# Questions About a Nanobody and a BRCT Domain-Containing Protein

The target is a BRCT domain-containing protein from unclassified Peniophora.

Target sequence (possibly one domain of the protein): MGRGTISVRSQAGSMPKTYAATSKHGAKAEGKSKLRDQLEAAGGTVTRTIRDGFVVEMSRVQRSVFMRDHPDTHLADLAVEGV

Starting nanobody, numbered sequentially along the chain: QVQLVESGGGLVQAGGSLRLSCAVSGRTSGISAMGWFRQAPGKEREFVATIFVSDGLKLYADSVKGRFTISRDTAKNMVFLQMNSLKIEDTALYYCAVAVGGADAGGVLPSSYDYWGQGTQVTVSS

This is the structural model for those sequences.
């Protein structure tokens, strides 16, 4: 119940949001394990492994900083349902 | 090895609904994810929704959240996309796709999917 419905207002930039984290080099030498480590070091919570990367929870601020620091990574807005 | 046949596309007024179906046949035992993508003229193929076989987790593009629902019929190897509150910008050729492999097969990029249908056209008019 607690975390299953995230309905907080978007102006709260510290509130977690769900993203699909993918890398332009995700299937290549960089490897998914490096991307996972980077996401977690930035404060993200990886909730699922997918072929092209990860489903990750981050605040909007964390996402903005991450994308600035990792320009080959894309964090697309995602809605998740089930489980 | 895997064949996909989409149906249910058509012309619909904005605010209307459509239900797309995808019949999946062939060697279906290795399928780990089933999804929908769409492509408008002059644009790249875009993620819409996917469902993972192992746990039923569903992912949606944020643009369709609350309006589209992906579901599957496990007995019939079918995947569906219920599209409500349709907008003109939903106009596109809609593709069904499946990924085979381990539990993390599939994703949000077209490159994560191994087999594709030929698509069904959805046209939303004002």
């Amino acid at each position: 119940m607690g975390r299953g419905t995230i309905s907080v207002r978007s102006q709260a930039g510290s509130m977690p949001k769900t993203y699909a984290a993918t890398s332009k080099h995700g299937a290549k030498a960089e490897g998914k394990s490096k991307l996972r480590d980077q996401l977690e070091a930035a404060g993200g919570t990886v909730t699922r492994t997918i072929r092209d990367g990860f489903v990750v929870e981050m605040s909007r601020v964390q996402r903005s900083v991450f994308m600035r620091d990792h320009p080959d990574t894309h964090l697309a807005d995602l809605a998740v349902e089930g489980v | 090895q895997v064949q996909l046949v989409e149906s249910g596309g058509g012309l619909v007024q904005a605010g209307g609904s459509l239900r797309l179906s995808c019949a999946v046949s062939g060697r279906t035992s290795g399928i780990s994810a089933m999804g929908w993508f769409r492509q408008a003229p002059g644009k790249e193929r875009e993620f819409v929704a996917t469902i993972f076989v192992s746990d039923g987790l569903k992912l949606y593009a944020d643009s369709v959240k609350g309006r589209f629902t992906i579901s599957r019929d496990t007995a019939k190897n079918m995947v569906f996309l219920q599209m409500n509150s349709l907008k003109i910008e939903d106009t596109a050729l809609y593709y069904c796709a499946v990924a085979v492999g381990g539990a993390d097969a599939g994703g949000v990029l077209p490159s994560s999917y191994d087999y594709w249908g030929q698509g069904t056209q959805v046209t939303v008019s004002s």

Every structure and every binding effect described here was calculated by computer; none was measured.

1. What happens when two positions in the nanobody's third binding loop, CDR3, change together, as Gly106Asp/Ser112Gly? The pair is predicted to be strongly deleterious, so the baseline remains the starting design. There, Gly106 forms a backbone-to-backbone hydrogen bond with the target's Arg51. Ser112 touches Arg51 and hydrogen-bonds to both Arg51 and Asp52 of the target. The model places neither replacement reliably, so the contacts cannot explain the loss or divide it between the two mutations.

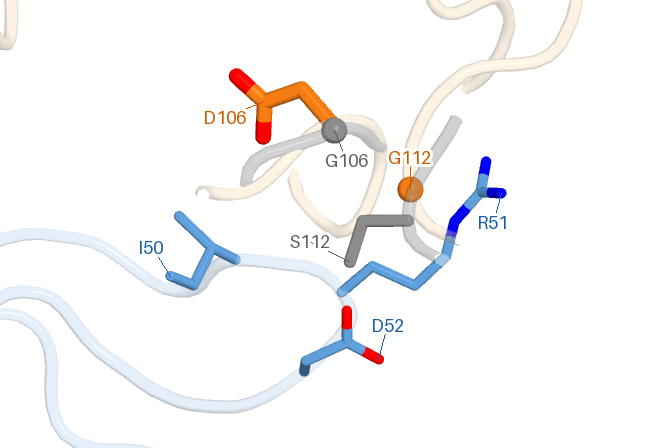
Close-up of Gly106Asp/Ser112Gly with target residues Ile50, Arg51 and Asp52; the old side chains are gray, the new ones orange and the target's residues blue. Throughout, dashed lines are the polar contacts of just the one model drawn; some don't hold up in repeat predictions, and the text doesn't count them.

2. Can a shorter polar residue replace a lysine in CDR2 while a small hydroxyl is added in CDR3, as Lys58Asn/Ala99Ser? This trial is predicted to be deleterious, and the baseline is unchanged. Lys58 of the nanobody lies against the target's Glu81 and pairs with it backbone to backbone. Asn58 keeps the backbone pairing but loses the side-chain packing, while Ser99 gains a hydrogen bond to the target's Arg51. One plausible reason is that asparagine lacks lysine's length and positive charge beside an acidic residue, though the trial does not separate the two mutations.

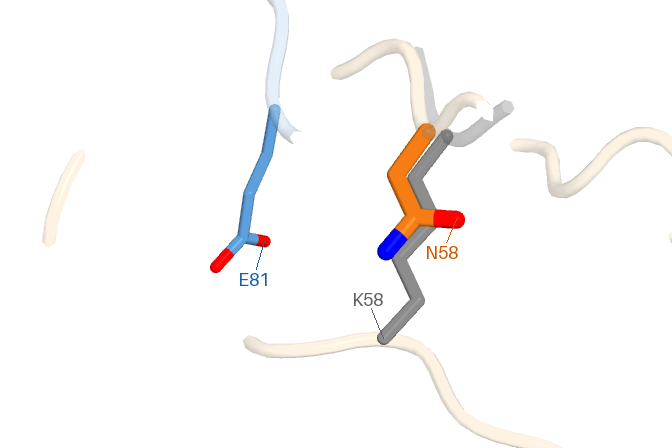
Close-up of Lys58Asn with target residue Glu81.

3. What if the serine near the end of CDR3 becomes a large, positively charged residue, Ser112Arg? The mutation is predicted to be strongly deleterious, leaving the starting design as the baseline. Ser112 is a small residue that hydrogen-bonds to the target's Arg51 and Asp52. The position of Arg112 is uncertain in the model, so its new contacts cannot be read. A likely problem is that arginine brings both bulk and a second positive charge close to the target's own Arg51.

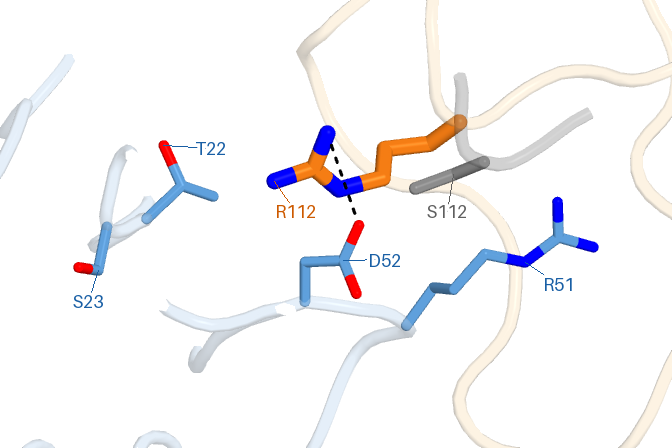
Close-up of Ser112Arg with target residues Thr22, Ser23, Arg51 and Asp52.

4. Does removing a single methyl group from the middle of CDR3, by Ala105Gly, matter? It is predicted to be beneficial, and the baseline now carries Gly105. Ala105 makes only slight contact with the target's Arg51, whereas the backbone of Gly105 hydrogen-bonds to it. Nearby, Gly101 gains a similar bond to Arg51, while Asp104 loses its backbone pairing with that residue. Glycine's flexibility may let the loop follow the target more closely.

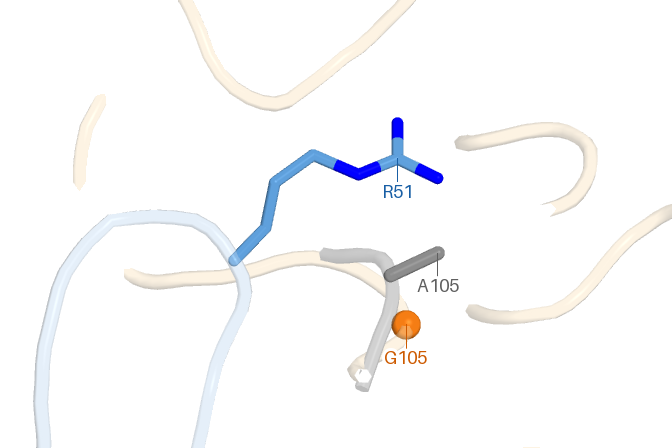
Close-up of Ala105Gly with target residue Arg51.

5. How does the new baseline respond to Gly30Ser in CDR1 combined with Gly105Ala in CDR3, which puts the original alanine back? The pair is predicted to be deleterious, so Gly105 stays. Ala105 again gives up the backbone hydrogen bond to the target's Arg51, Gly101 loses its own, and Asp104 recovers its backbone pairing there. This mirrors the previous trial and agrees with a preference for glycine at 105. Residue 30 has no steady contact with the target as either glycine or serine, so any share it has in the result is unknown.

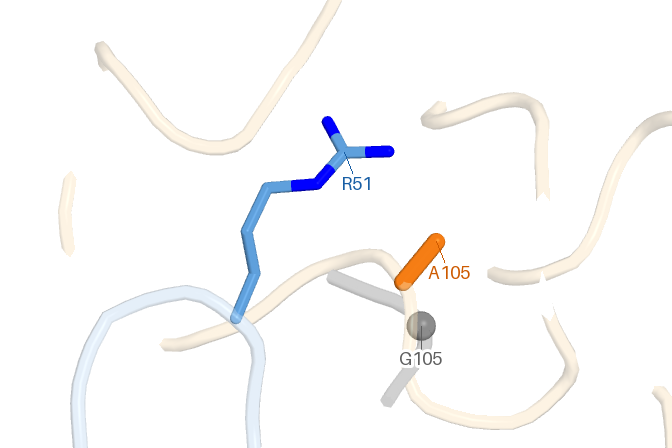
Close-up of Gly105Ala with target residue Arg51.

6. With Ser112 left in place, what does Gly106Asp do by itself? It is predicted to be strongly deleterious, and the baseline holds. On paper the exchange looks attractive, because Asp106 packs against the target's Arg51 and forms a salt bridge with it. The cost is the backbone-to-backbone hydrogen bond that Gly106 made with the same arginine. The likely lesson is that a side chain at this tight spot disturbs the loop by more than the new charge pair repays.

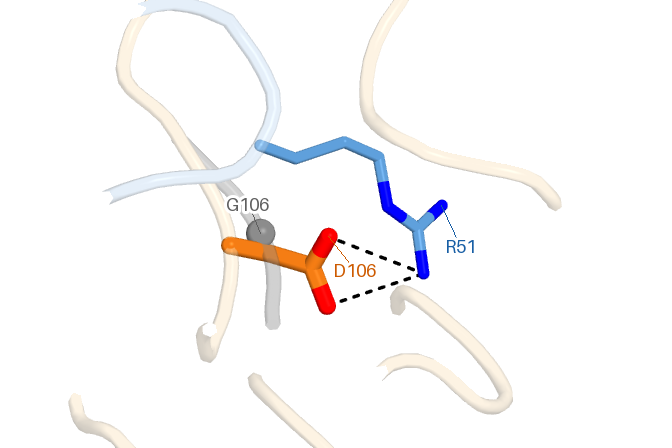
Close-up of Gly106Asp with target residue Arg51.

7. Would a branched, polar residue fill space usefully one step further along CDR3, as Gly107Thr? The mutation is predicted to be strongly deleterious; the baseline does not move. Gly107 lies lightly against the target's Ile50 and Asp52, and Thr107 packs more fully on both, as well as on Arg51. Yet the backbone hydrogen bonds from Gly105 and Gly106 to Arg51, and from Val108 to Asp52, all disappear. The added bulk probably pushes the loop out of its best position.

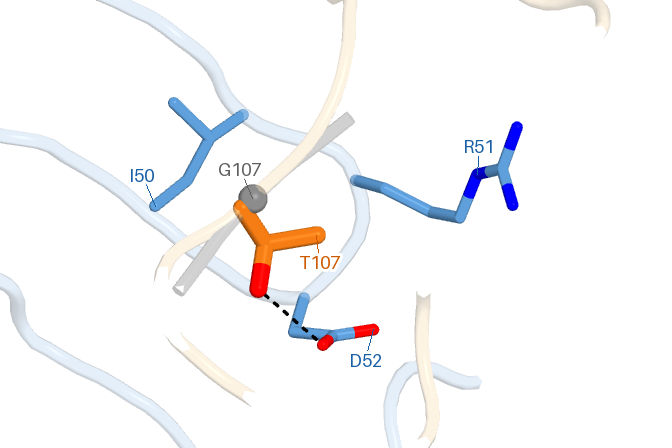
Close-up of Gly107Thr with target residues Ile50, Arg51 and Asp52.

8. Is one greasy residue as good as another at the end of CDR2, where Leu59Ile keeps the same number of carbon atoms? This mutation is predicted to be deleterious, and Leu59 is retained in the baseline. The leucine packs on the target's Val55, Leu78 and Val80, but the isoleucine reaches only Leu78. Isoleucine branches closer to the backbone, which may leave it less able to span this oily patch.

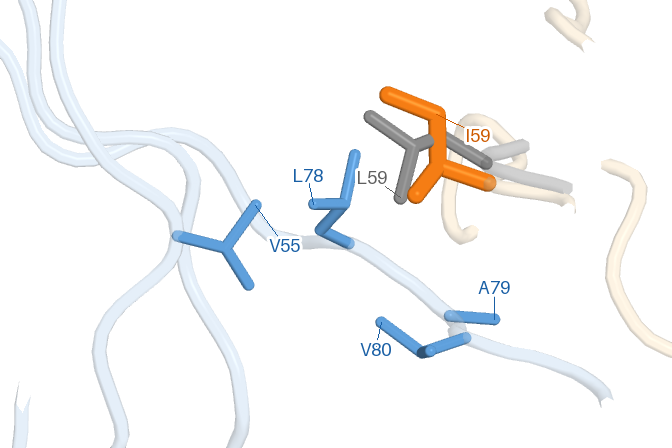
Close-up of Leu59Ile with target residues Val55, Leu78, Ala79 and Val80.

9. What does a rigid residue do at the glycine beside Val108, in Gly107Pro? The result is predicted to be strongly deleterious, with no change to the baseline. Pro107 packs on the target's Arg51, but Gly105 loses its backbone hydrogen bond there. Val108 moves its packing from the target's Ala20 to Ile50, and Leu59 lets go of Val55. As with threonine, a bulkier residue than glycine seems to shift the loop, and proline's stiffness may add to the trouble.

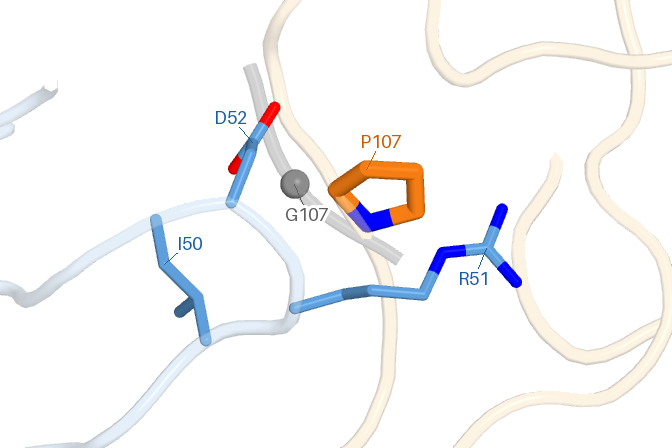
Close-up of Gly107Pro with target residues Ile50, Arg51 and Asp52.

10. Does Gly107Asn, which offers a polar side chain able to hydrogen-bond, fare differently at the same CDR3 position? It is predicted to be strongly deleterious, and Gly107 remains in the baseline. The model gives no dependable placement for Asn107, so there are no new contacts to interpret. Asparagine, threonine and proline have different chemistry, but all are larger than glycine, which makes lack of room a reasonable shared explanation.

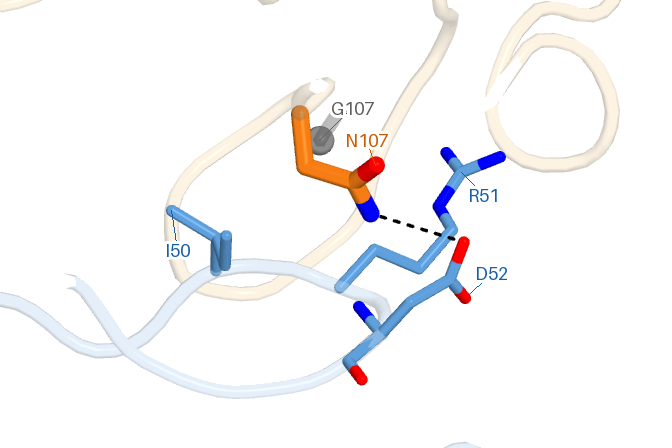
Close-up of Gly107Asn with target residues Ile50, Arg51 and Asp52.

11. Can an aromatic ring improve on the leucine in CDR3, through Leu109Phe? The mutation is predicted to be strongly deleterious, so the baseline keeps Leu109. Both residues pack on the target's Thr22 and Asp52, and both make a backbone hydrogen bond to Asp52. Elsewhere, Gly105 loses its backbone bond to Arg51 while Asp104 gains one. These contacts do not account for so large a drop; the ring may simply be too bulky for the site.

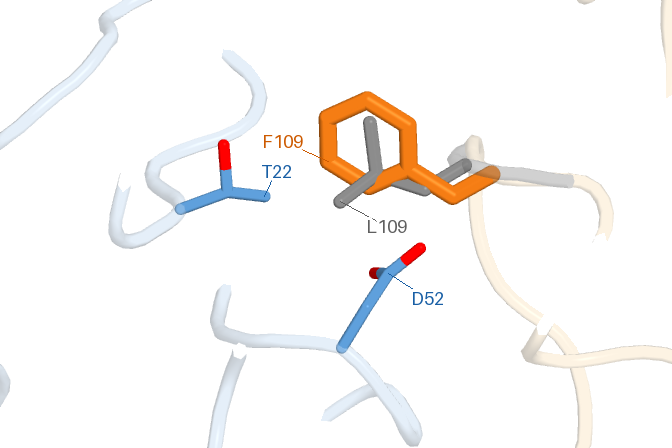
Close-up of Leu109Phe with target residues Thr22 and Asp52.

12. If a charged residue is replaced by an oily one at position 106, what does Gly106Leu bring? It is predicted to be strongly deleterious, and the baseline stands. Leu106 retains the backbone pairing with the target's Arg51 and packs on Ile50. At the same time, Phe52 in CDR2 loses its own packing on Ile50, and Leu57 loses Val80. The new side chain probably competes for space that Phe52 already uses well, so bulk looks costly here whether it is charged or greasy.

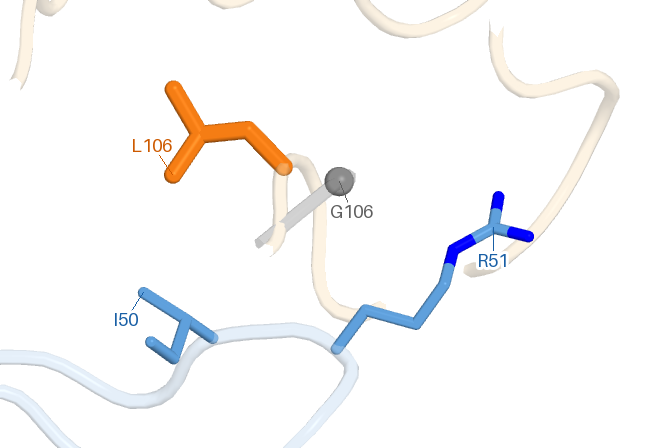
Close-up of Gly106Leu with target residues Ile50 and Arg51.

13. Is Ser112Asn, a smaller step than arginine and still polar, tolerated in CDR3? It is predicted to be strongly deleterious, and the baseline keeps its serine. Asn112 preserves the hydrogen bonds to the target's Arg51 and Asp52 and even adds packing on Asp52. However, Val108 and Leu109 both lose their backbone hydrogen bonds to Asp52. The extra size of asparagine may be enough to unsettle the neighboring stretch of loop.

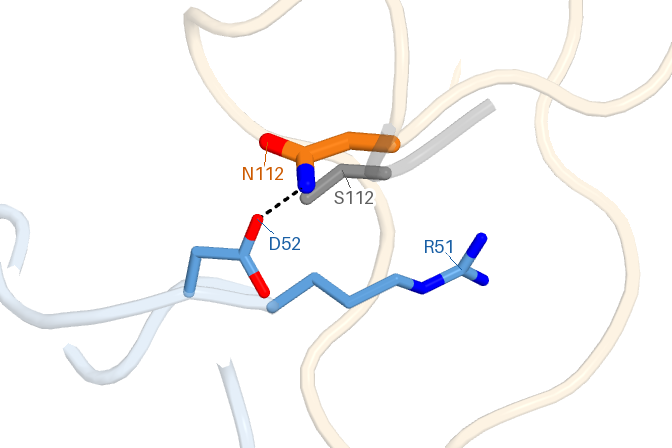
Close-up of Ser112Asn with target residues Arg51 and Asp52.

14. What follows from reversing a charge in CDR2 and adding a longer polar residue in CDR3, as Asp55Arg/Gly101Gln? The pair is predicted to be beneficial, and both mutations join Gly105 in the baseline. This is surprising, since Asp55 forms a salt bridge with the target's Arg48, whereas Arg55 sits near that like charge. Arg55 does hydrogen-bond to the backbone of the target's Val83. Gln101 loses the backbone bond to Arg51 that Gly101 made, while Asp104 regains one. Some CDR2 packing also goes, so the contacts do not clearly explain the gain or show which mutation supplies it.

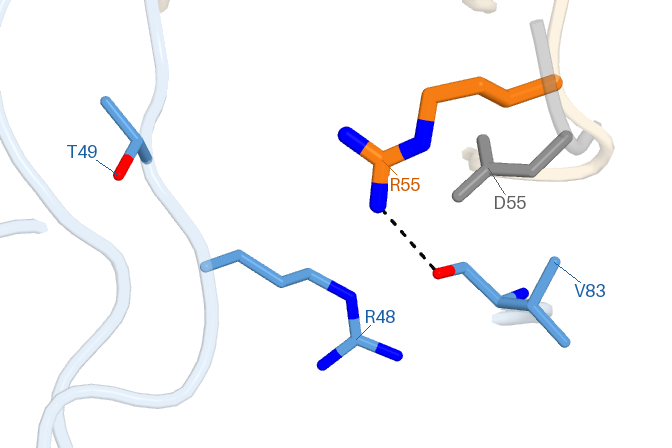
Close-up of Asp55Arg with target residues Arg48, Thr49 and Val83.

15. How does this newer baseline take Phe52Leu in CDR2 with Gly105Gln in CDR3? The combination is predicted to be strongly deleterious, and neither mutation is kept. Phe52 packs on the target's Ile50, but Leu52 only grazes it. Gln105 loses glycine's backbone hydrogen bond to Arg51, and Asp104 loses its backbone pairing there too. Leu57 gains contacts with Val80 and Gly82, without rescuing the design. Losing the aromatic ring and crowding position 105 could both contribute, but their shares are unknown.

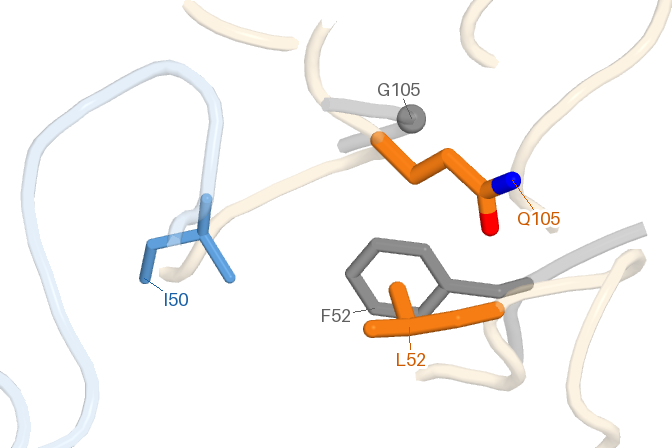
Close-up of Phe52Leu/Gly105Gln with target residue Ile50.

16. What does Leu59Pro do to the end of CDR2? It is predicted to be strongly deleterious, leaving the baseline intact. Leu59 now packs on the target's Ile50, Leu78 and Val80, and Pro59 holds only Leu78. The neighbors suffer as well: Lys58 and Tyr60 lose their backbone pairings with the target's Glu81 and Ala79. Lys65 gains a salt bridge with Asp77, which does not make up the difference. Proline's rigid shape probably disrupts this strand-like pairing.

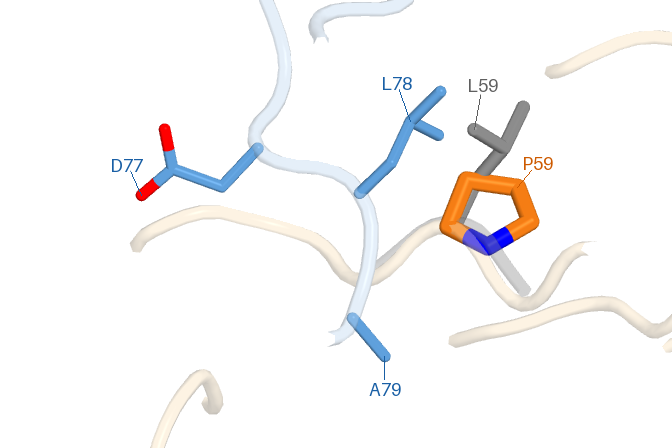
Close-up of Leu59Pro with target residues Asp77, Leu78 and Ala79, the old binder laid onto the new pose.

The best design overall comes from trial 14 and carries Asp55Arg, Gly101Gln and Ala105Gly; it is predicted to bind far better than the starting nanobody.

Final nanobody sequence: QVQLVESGGGLVQAGGSLRLSCAVSGRTSGISAMGWFRQAPGKEREFVATIFVSRGLKLYADSVKGRFTISRDTAKNMVFLQMNSLKIEDTALYYCAVAVQGADGGGVLPSSYDYWGQGTQVTVSS

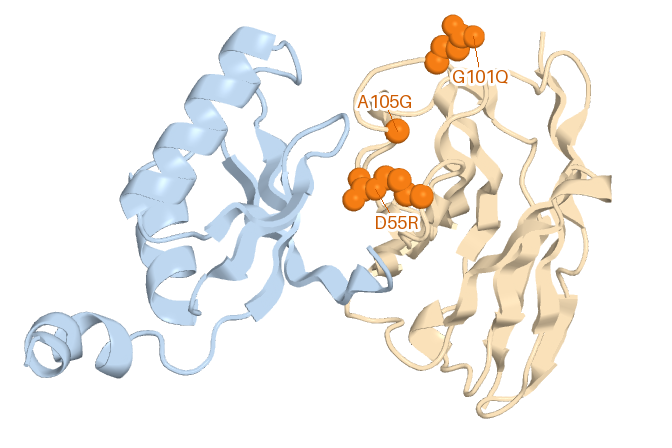
The whole final complex, with the target pale blue, the binder pale orange and the side chains that differ from the start shown as orange spheres.

So what does this target want from a binder? The predictions favor a close-fitting CDR3 whose backbone bonds to the target's Arg51 and Asp52. Glycine is favored at 106 and 107, where every larger residue tried is costly, and at 105, where it beats alanine. Serine suits 112, and leucine suits 109 better than phenylalanine. In CDR2, leucine at 59 best covers the target's oily patch around Leu78 and Val80. Lysine at 58 and phenylalanine at 52 look worth keeping, though each was changed only alongside another residue. Arginine at 55 with glutamine at 101 is favored as a pair, not proven singly. Asp104 and Asp114, which form salt bridges with the target's Lys32 and Arg51, were never varied; keeping them is a sensible default. Above all, the predictions advise against adding bulk to the tight CDR3 turn, even when it promises a new contact.